A protein surface that mixes exposed hydrophobic side chains with lysines and other polar groups poses a double problem: a binder has to cover the greasy parts while making up for the water it strips from the polar ones. The target here, an excinuclease from an unclassified Acinetobacter, offered such a surface on its strands and loops.

Target sequence: MSIKKMAFVAVLSVLGMSTSYAADKMYNYNFNDAVNRAIADGVLDGSVKFYLAGTQSGGKLIEAGVVTNKKTNGFAKSAEGSCDHVLRSALIQLQNAAQQKGANAVTNIVSFYKSNETKSTTSYQCAKGTLMTGVALKGNLVKL

The starting design, a 63-residue minibinder: MSELEEMYEILKEKLDPDEAEFFEFDDAVDIVNDAAESQPPSLKYVYLPFYINGEKLKFILRR

Here is the predicted structure of the unmutated complex.
């Protein structure tokens, strides 16, 4: 009778598991530098200003909690290059939303990756995985 | 099934289970839209290369 020894074999399902390291790598890059580069390259027209949480107060609130979530193919791209590219996509979406609503700024910007808020006064968060690189932002459309 | 839906299902099947859990259809839509914006608008197709578990995949989707 080996039923009790089969209980020892059940331990194999716990001890024999391998860990996976395929989870996204998280990066933080300077936000204002990226915005300034996007303006200099003509990707943003400069009509809408962008402010991380804690760096700008006041203004008339037009719409709170606007979310953008952008992704790009991660194949054969550097983390910094792909993060910069996908941040620009997110900023374009926010610029367009602000312009359509009569706002001239997006304030209280936080990183919003997988619905988790990450506040920083200097940086945005970018995730790089096997298939894709992504940036998610949440902010308020305001008229300053 | 659209070409985009077919691509999504193939990629989902090729990924390890842990990665597949995080890969949603909206992610595939975002990747395709980004590629379409990044490639010449005169092309009738959008090219999407991937590298998964040592395998190179290439999808060619109609605009």
């Amino acid at each position: 009778m080996s039923i009790k020894k089969m209980a020892f074999v059940a331990v194999l399902s716990v001890l024999g598991m391998s860990t996976s390291y395929a989870a996204d790598k998280m990066y933080n890059y300077n936000f204002n530098d990226a915005v300034n580069r996007a303006i200099a390259d003509g990707v943003l027209d400069g009509s809408v200003k962008f402010y991380l949480a804690g760096t700008q107060s006041g203004g008339k609130l037009i719409e709170a909690g606007v979310v953008t979530n952008k992704k790009t193919n991660g194949f054969a791209k550097s983390a910094e290059g792909s993060c910069d590219h996908v941040l620009r996509s997110a900023l374009i979406q926010l610029q367009n939303a602000a312009q359509q609503k009569g706002a001239n700024a997006v304030t209280n910007i936080v990183s919003f990756y997988k619905s988790n808020e990450t506040k920083s006064t200097t940086s945005y968060q970018c995730a790089k995985g096997t298939l894709m690189t992504g940036v998610a932002l949440k902010g308020n459309l305001v008229k300053l | 099934m659209s070409e985009l839906e077919e691509m999504y299902e193939i990629l989902k099947e090729k990924l390890d289970p842990d990665e597949a859990e995080f890969f949603e259809f909206d992610d595939a839509v975002d990747i395709v839209n980004d590629a379409a914006e990044s490639q010449p608008p005169s092309l009738k197709y959008v090219y999407l290369p991937f590298y998964i578990n040592g395998e190179k995949l290439k999808f060619i989707l109609r605009r």

All structures and outcomes below were predicted by computer, and none was tested experimentally. Every mutation was made in the binder, and each mutant was compared with the reference, the best design up to that point.

The first mutant combined Leu15 to Ala with Phe23 to Gln. Both were loop residues, Leu15 resting on the target's Thr130 and Leu131, and Phe23 on its Leu131 and Met132. As a variant of the reference, this was predicted to be a weaker binder. It could not be placed reliably on the target, probably because a smaller side chain and a polar one together left too little hydrophobic cover.

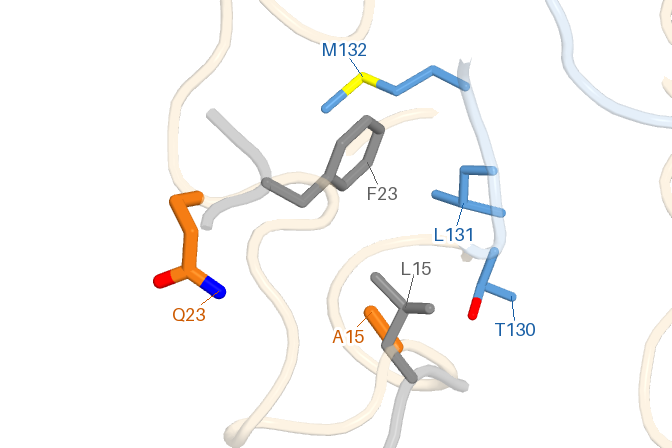
Leu15 to Ala and Phe23 to Gln on the earlier pose, with old side chains gray, new ones orange, and target Thr130, Leu131 and Met132 blue. Dashes in these pictures mark polar contacts in a single prediction; the description keeps to bonds found in a majority of the models.

Asp27 to Gly changed a helix 3 residue that formed a salt bridge with target Lys71 and lay against target Met132. The result was a looser binder in the model, with no dependable pose. Glycine cannot pair with lysine and tends to destabilize helices, and either effect may have mattered.

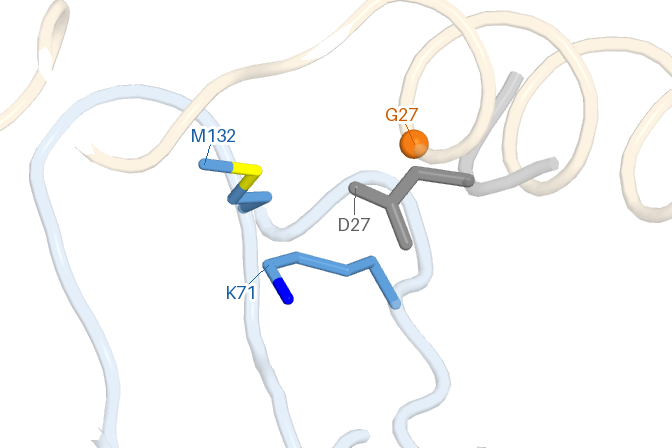
Asp27 to Gly beside target Lys71 and Met132.

Leu11 to Phe enlarged a helix 1 side chain that touched target Leu131. The mutant was predicted to underperform the reference, and its placement was uncertain. Perhaps a rigid ring fitted poorly where leucine had sat, although both are hydrophobic.

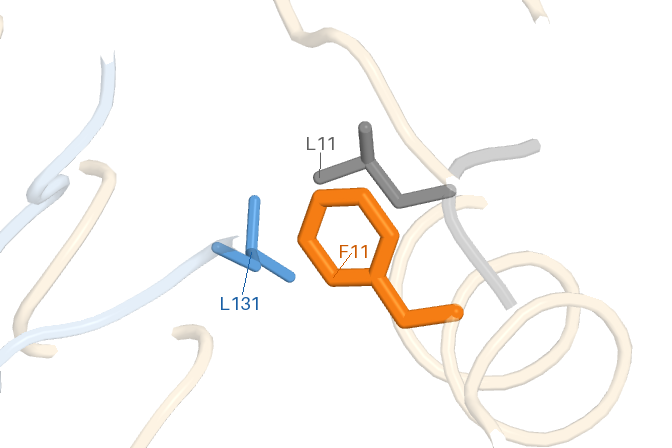
Leu11 to Phe beside target Leu131.

Asp30 to Phe and Ile31 to Val came together in helix 3, where Asp30 paired with target Lys71 and Ile31 contacted target Asn73 and Met132. Predicted affinity decreased, and no clear binding mode emerged. A bulky ring beside the lysine or reduced packing from the shorter valine could have been responsible.

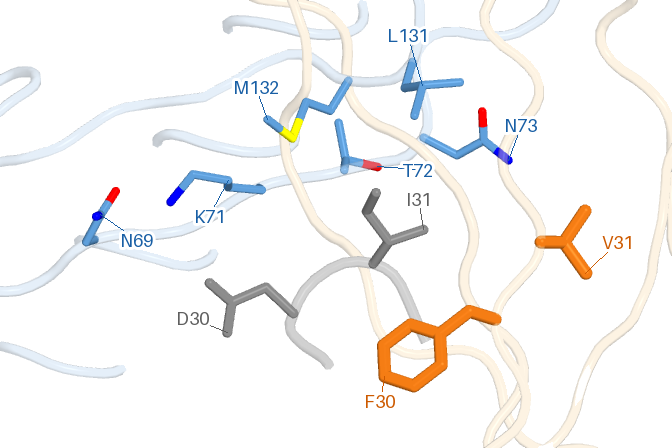
Asp30 to Phe and Ile31 to Val on the earlier pose, near target Lys71, Asn73 and Met132.

Asp27 to Tyr and Asp30 to Tyr replaced the helix 3 carboxylates that paired with target Lys71. This variant was computed to bind more weakly than the reference, and it had no settled pose. Large neutral rings were presumably poor partners for the lysine's positive charge.

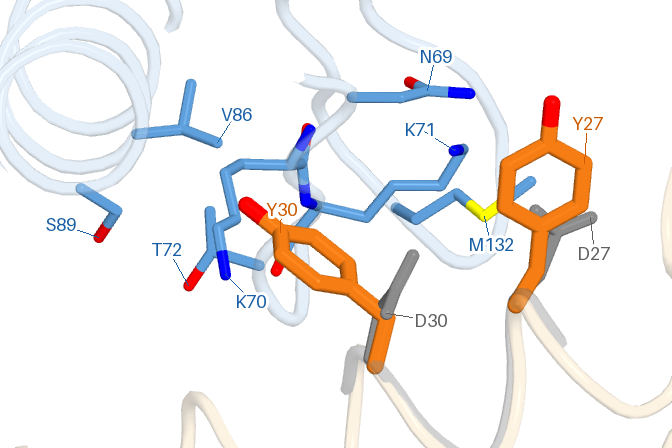
Asp27 to Tyr and Asp30 to Tyr on the earlier pose, near target Lys70, Lys71, Thr72 and Met132.

Leu48 to Pro altered a strand 1 residue that only grazed target Asn73. The modelled binding was looser than the reference's, with no reliable placement. With so little contact to lose, the likelier cause lay within the binder, since proline lacks a backbone NH and often disrupts strands.

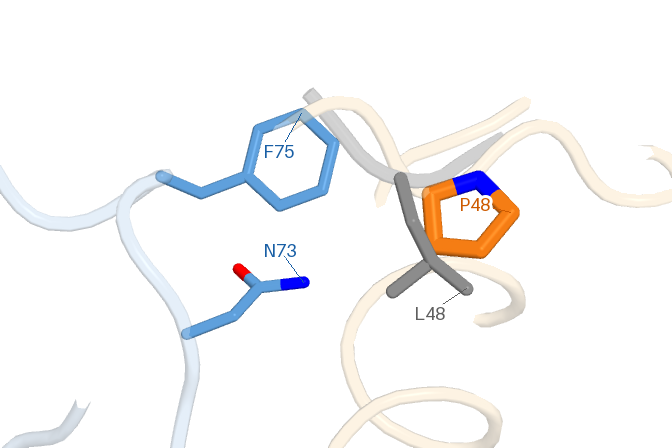
Leu48 to Pro near target Asn73 and Phe75.

Ile31 to Ala was paired with Asp34 to Trp in helix 3. Ile31 lay against target Asn73 and Met132, while Asp34 hydrogen-bonded to target Thr72 and His85. The mutant fell short of the reference in the prediction and could not be positioned with confidence. Lost packing at one position, or a large ring replacing a small polar group at the other, might explain this.

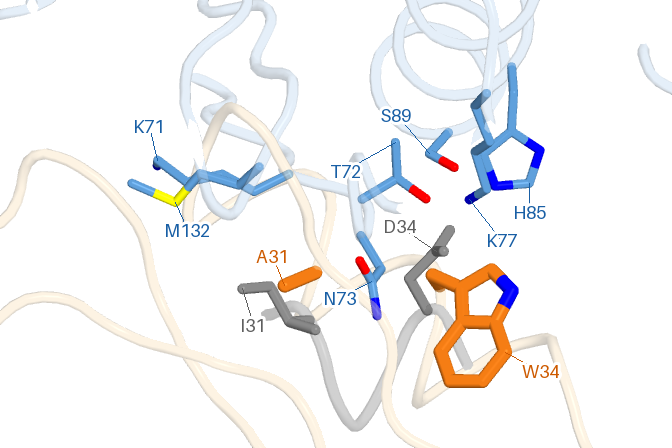
Ile31 to Ala and Asp34 to Trp on the earlier pose, near target Thr72, Asn73, His85 and Met132.

Ala35 to Val changed a helix 3 residue that had no consistent contact with the target. Predicted affinity increased, and this mutant became the reference. Val35 packed against target Phe75, suggesting that its added methyl groups reached a ring that alanine could not. The binder also adopted a different pose, so several of its other residues now had different partners.

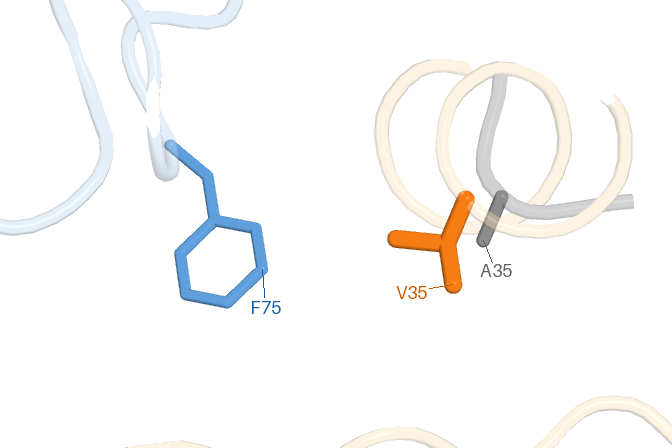
Ala35 to Val beside target Phe75, with the old binder laid onto the new pose.

Phe50 to Gln and Tyr51 to Asn replaced neighbouring aromatics in strand 1. Phe50 sat against target Phe75 and Leu131, whereas Tyr51 only brushed target Thr130. The variant was predicted to be a weaker binder. Gln50 kept the contact with target Phe75 but lost Leu131, and Asn51 remained marginal. The pose shifted, bringing binder Glu3 and Leu4 onto target Phe8, but this apparently did not repay the loss of aromatic surface.

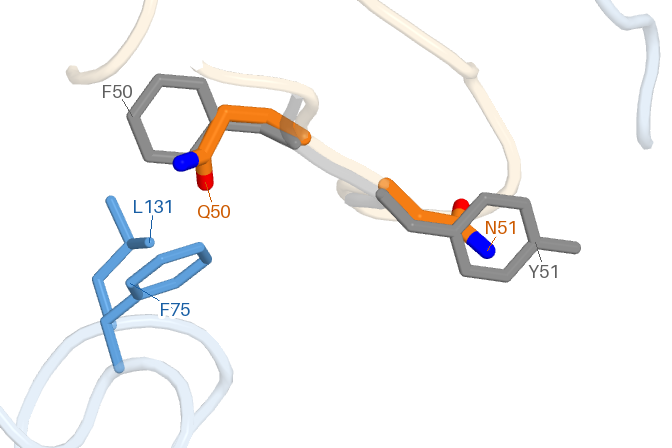
Phe50 to Gln and Tyr51 to Asn near target Phe75 and Leu131, with the old binder laid onto the new pose.

Asp30 to Ser in helix 3 came with Pro49 to Lys in strand 1. In the reference, Asp30 now only skimmed target Asn73, and Pro49 target Phe75. The result was a tighter binder in the model, and both mutations were carried forward. In a shifted pose, Ser30 nestled against target Asn73 and hydrogen-bonded to it, while Lys49 hardly met target Phe75. A small hydroxyl suits an amide partner, but removing proline may also have helped the strand, so the credit could not be assigned.

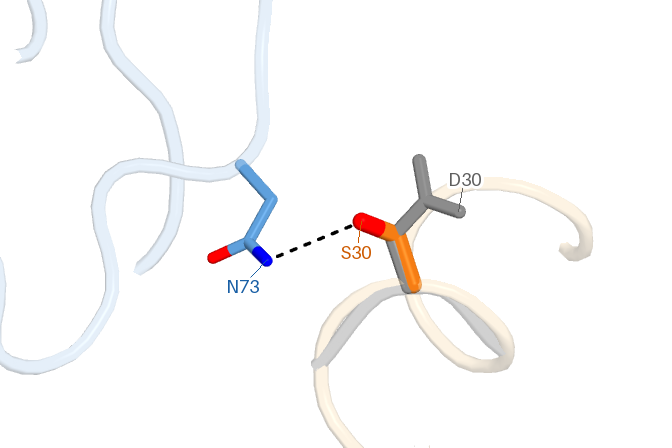
Asp30 to Ser beside target Asn73, with the old binder laid onto the new pose.

Asp34 to Gln neutralized a residue that now hydrogen-bonded to target Asn73 and formed a salt bridge with target Lys77. The mutant was predicted to underperform the reference. Gln34 kept the hydrogen bond and added another to the backbone of target Phe75. However, the salt bridge was gone, and as the pose moved, binder Ser30 and Ile31 stopped packing against target Asn73. These losses seemingly outweighed the gain.

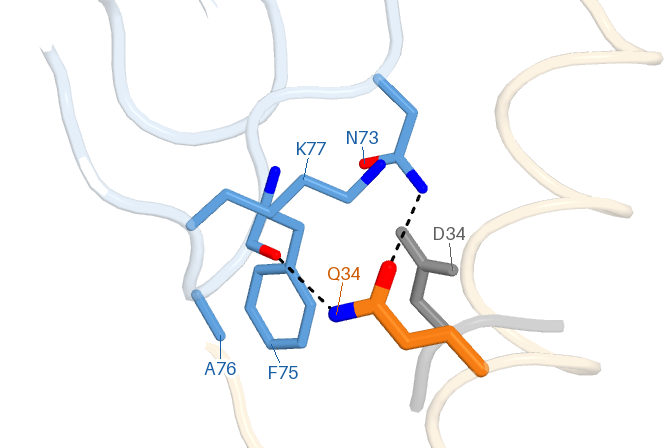
Asp34 to Gln among target Asn73, Phe75, Ala76 and Lys77.

Asp34 to Leu removed the same partner of target Asn73 and Lys77, and was joined by Asn53 to Asp at a loop position without lasting target contact. Computed affinity decreased sharply, leaving no trustworthy pose. Leucine's side chain can form neither hydrogen bonds nor salt bridges, a plausible cause, although the new charge at position 53 could also have contributed.

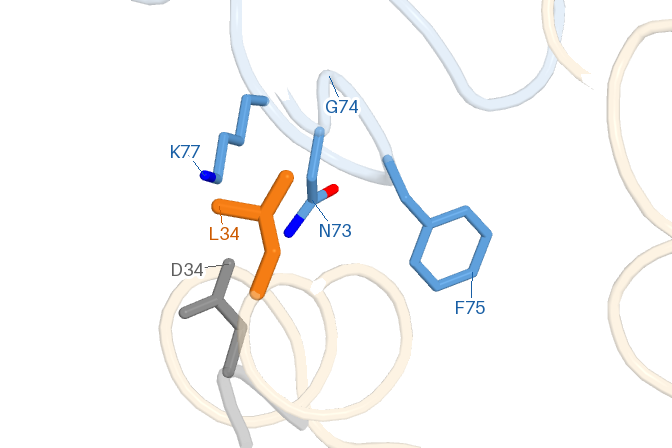
Asp34 to Leu on the earlier pose, near target Asn73, Phe75 and Lys77.

Asn53 to Phe changed that loop residue alone. This variant was predicted to be a far weaker binder, and its placement was unresolved. The contacts did not explain the result, which cautioned against blaming the preceding outcome solely on Leu34.

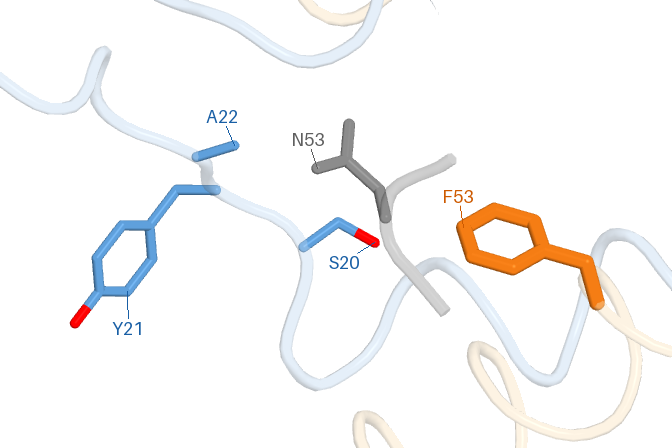
Asn53 to Phe on the earlier pose, near target Ser20, Tyr21 and Ala22.

Glu19 to Asp and Asp34 to Glu altered length while preserving charge. Glu19, in helix 2, lay against target Gly129, Thr130 and Met132 and hydrogen-bonded to the target backbone at Thr130, Leu131 and Met132. Asp34 engaged target Asn73 and Lys77. The modelled binding was much looser than the reference's. Asp19 lost the backbone bonds and paired with target Lys71, while Glu34 made only glancing contacts. In the shifted pose, binder Glu24 lost target Lys71, and binder Asp18 lost target Lys114. Hydrogen bonds depend on geometry, so one methylene at either position may have been enough to upset the network.

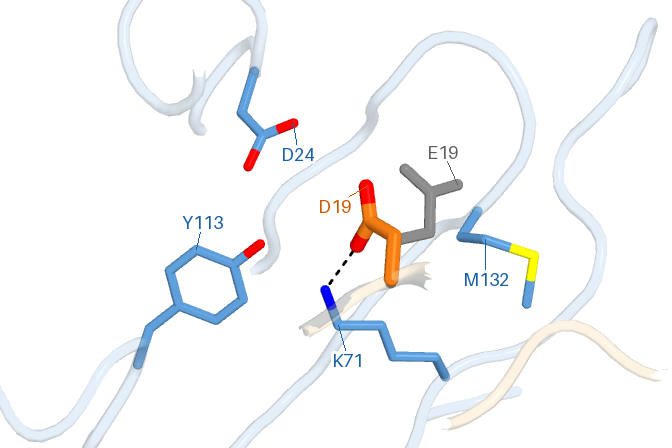
Glu19 to Asp near target Asp24, Lys71, Tyr113 and Met132, with the old binder laid onto the new pose.

Phe22 to Met was combined with Asp34 to Gln. Phe22, in helix 2, hydrogen-bonded through its backbone to target Lys71, and Asp34 still held target Asn73 and Lys77. The mutant was predicted to outperform the reference and replaced it. Met22 packed against target Lys71 and Met132, and Gln34 again bonded to target Asn73 and the Phe75 backbone. The pose shifted, and binder Glu19 ceased packing against target Thr130. Because Gln34 alone had lost to the same reference, Met22 appeared to make the difference, perhaps because its flexible chain fitted where a ring could not. Whether it would help without Gln34 was not tested.

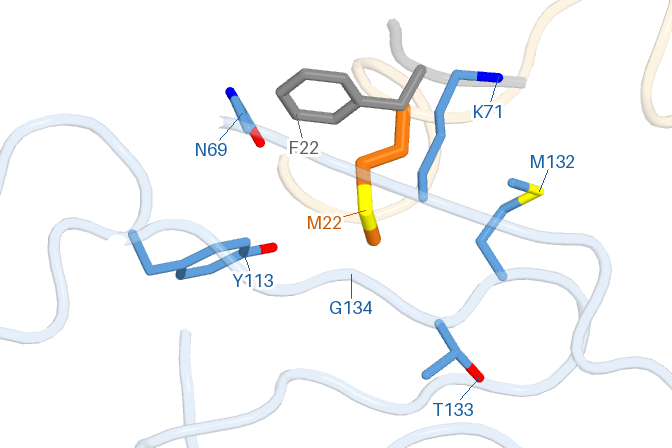
Phe22 to Met near target Lys71, Tyr113 and Met132.

Glu21 to Leu came with Lys49 to Glu. Glu21, in helix 2, formed a salt bridge with target Lys114, while Lys49 scarcely reached target Phe75. Predicted affinity decreased. The pose moved, Leu21 found no stable partner, and Glu49 stayed peripheral. Losing the salt bridge was the simplest explanation, though the charge reversal could not be excluded.

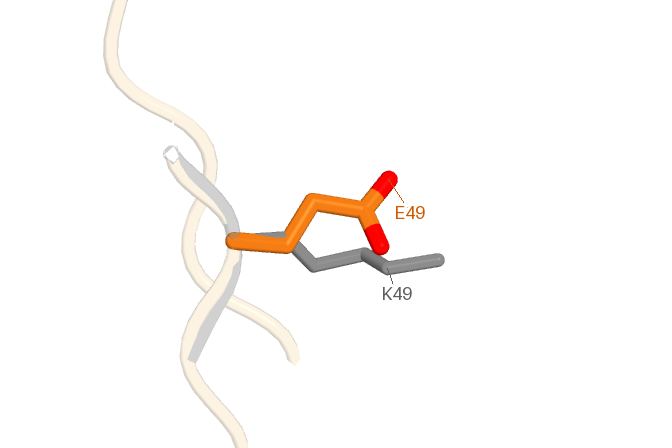
Lys49 to Glu, with the old binder laid onto the new pose and no target residue close enough to draw.

Glu21 to Asp and Glu24 to Asp shortened the acids paired with target Lys114 and Lys71, respectively. This variant was expected to bind about as well as the reference, which was retained. Both salt bridges survived a shift in pose. The binder's loop residue 24 lost its packing against target Lys71, while the backbone of binder Met22 gained a hydrogen bond to that lysine. Flexible lysines could probably follow the shorter acids.

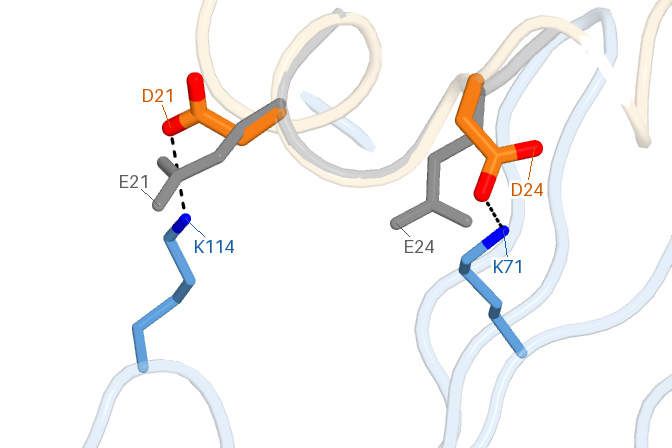
Glu21 to Asp and Glu24 to Asp near target Lys114 and Lys71, with the old binder laid onto the new pose.

Asp16 to Gly, at a loop position with no regular target contact, accompanied Glu24 to Asp, which again shortened a partner of target Lys71. The modelled binding was about as tight as the reference's, and neither mutation was kept. Binder Asp24 preserved the salt bridge. In a shifted pose, binder Gly16 brushed target Tyr21, binder Pro17 packed against it, and the backbone of binder Met22 bonded to target Lys71. These added contacts apparently brought no net benefit.

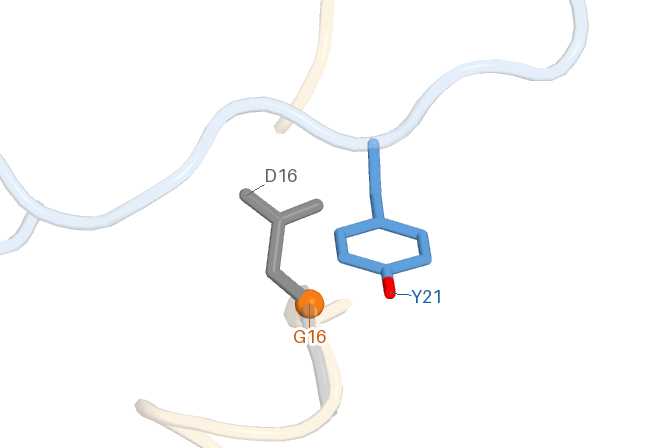
Asp16 to Gly near target Tyr21, with the old binder laid onto the new pose.

The best design overall therefore carried Phe22 to Met, Asp30 to Ser, Asp34 to Gln, Ala35 to Val and Pro49 to Lys. It was predicted to bind far better than the starting design, and its interface was modelled with confidence.

Final sequence: MSELEEMYEILKEKLDPDEAEMFEFDDAVSIVNQVAESQPPSLKYVYLKFYINGEKLKFILRR

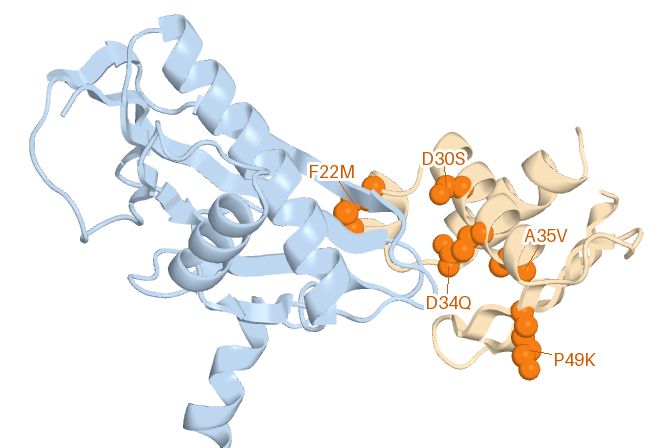
The whole final complex, with the target pale blue, the binder pale orange, and side chains that differ from the start as orange spheres.

Taken together, the predictions favored hydrophobic cover for the target's Phe75, Leu131 and Met132. The binder supplied it through Leu11, Leu15, Met22, Phe23, Ile31, Val35 and Phe50, with the clearest support for a small branched side chain at 35 and, alongside Gln34, a flexible one at 22. Around this patch, they favored acids at binder positions 24 and 27 facing target Lys71, and at 21 facing target Lys114, with either Asp or Glu serving at 21 and 24. The preferred design also used the reach of Glu19 to bond to the target backbone from Thr130 to Met132, and the polar groups of Ser30 and Gln34 to meet target Asn73.

The predictions disfavored Phe at binder positions 11 and 53, Gly at 27 and Pro at 48. Less certainly, because the mutations came in pairs, they argued against shrinking the hydrophobic residues or making them polar, shortening Glu19, and putting large greasy side chains at 21, 27, 30 or 34, where the target presented charges and hydrogen-bonding groups.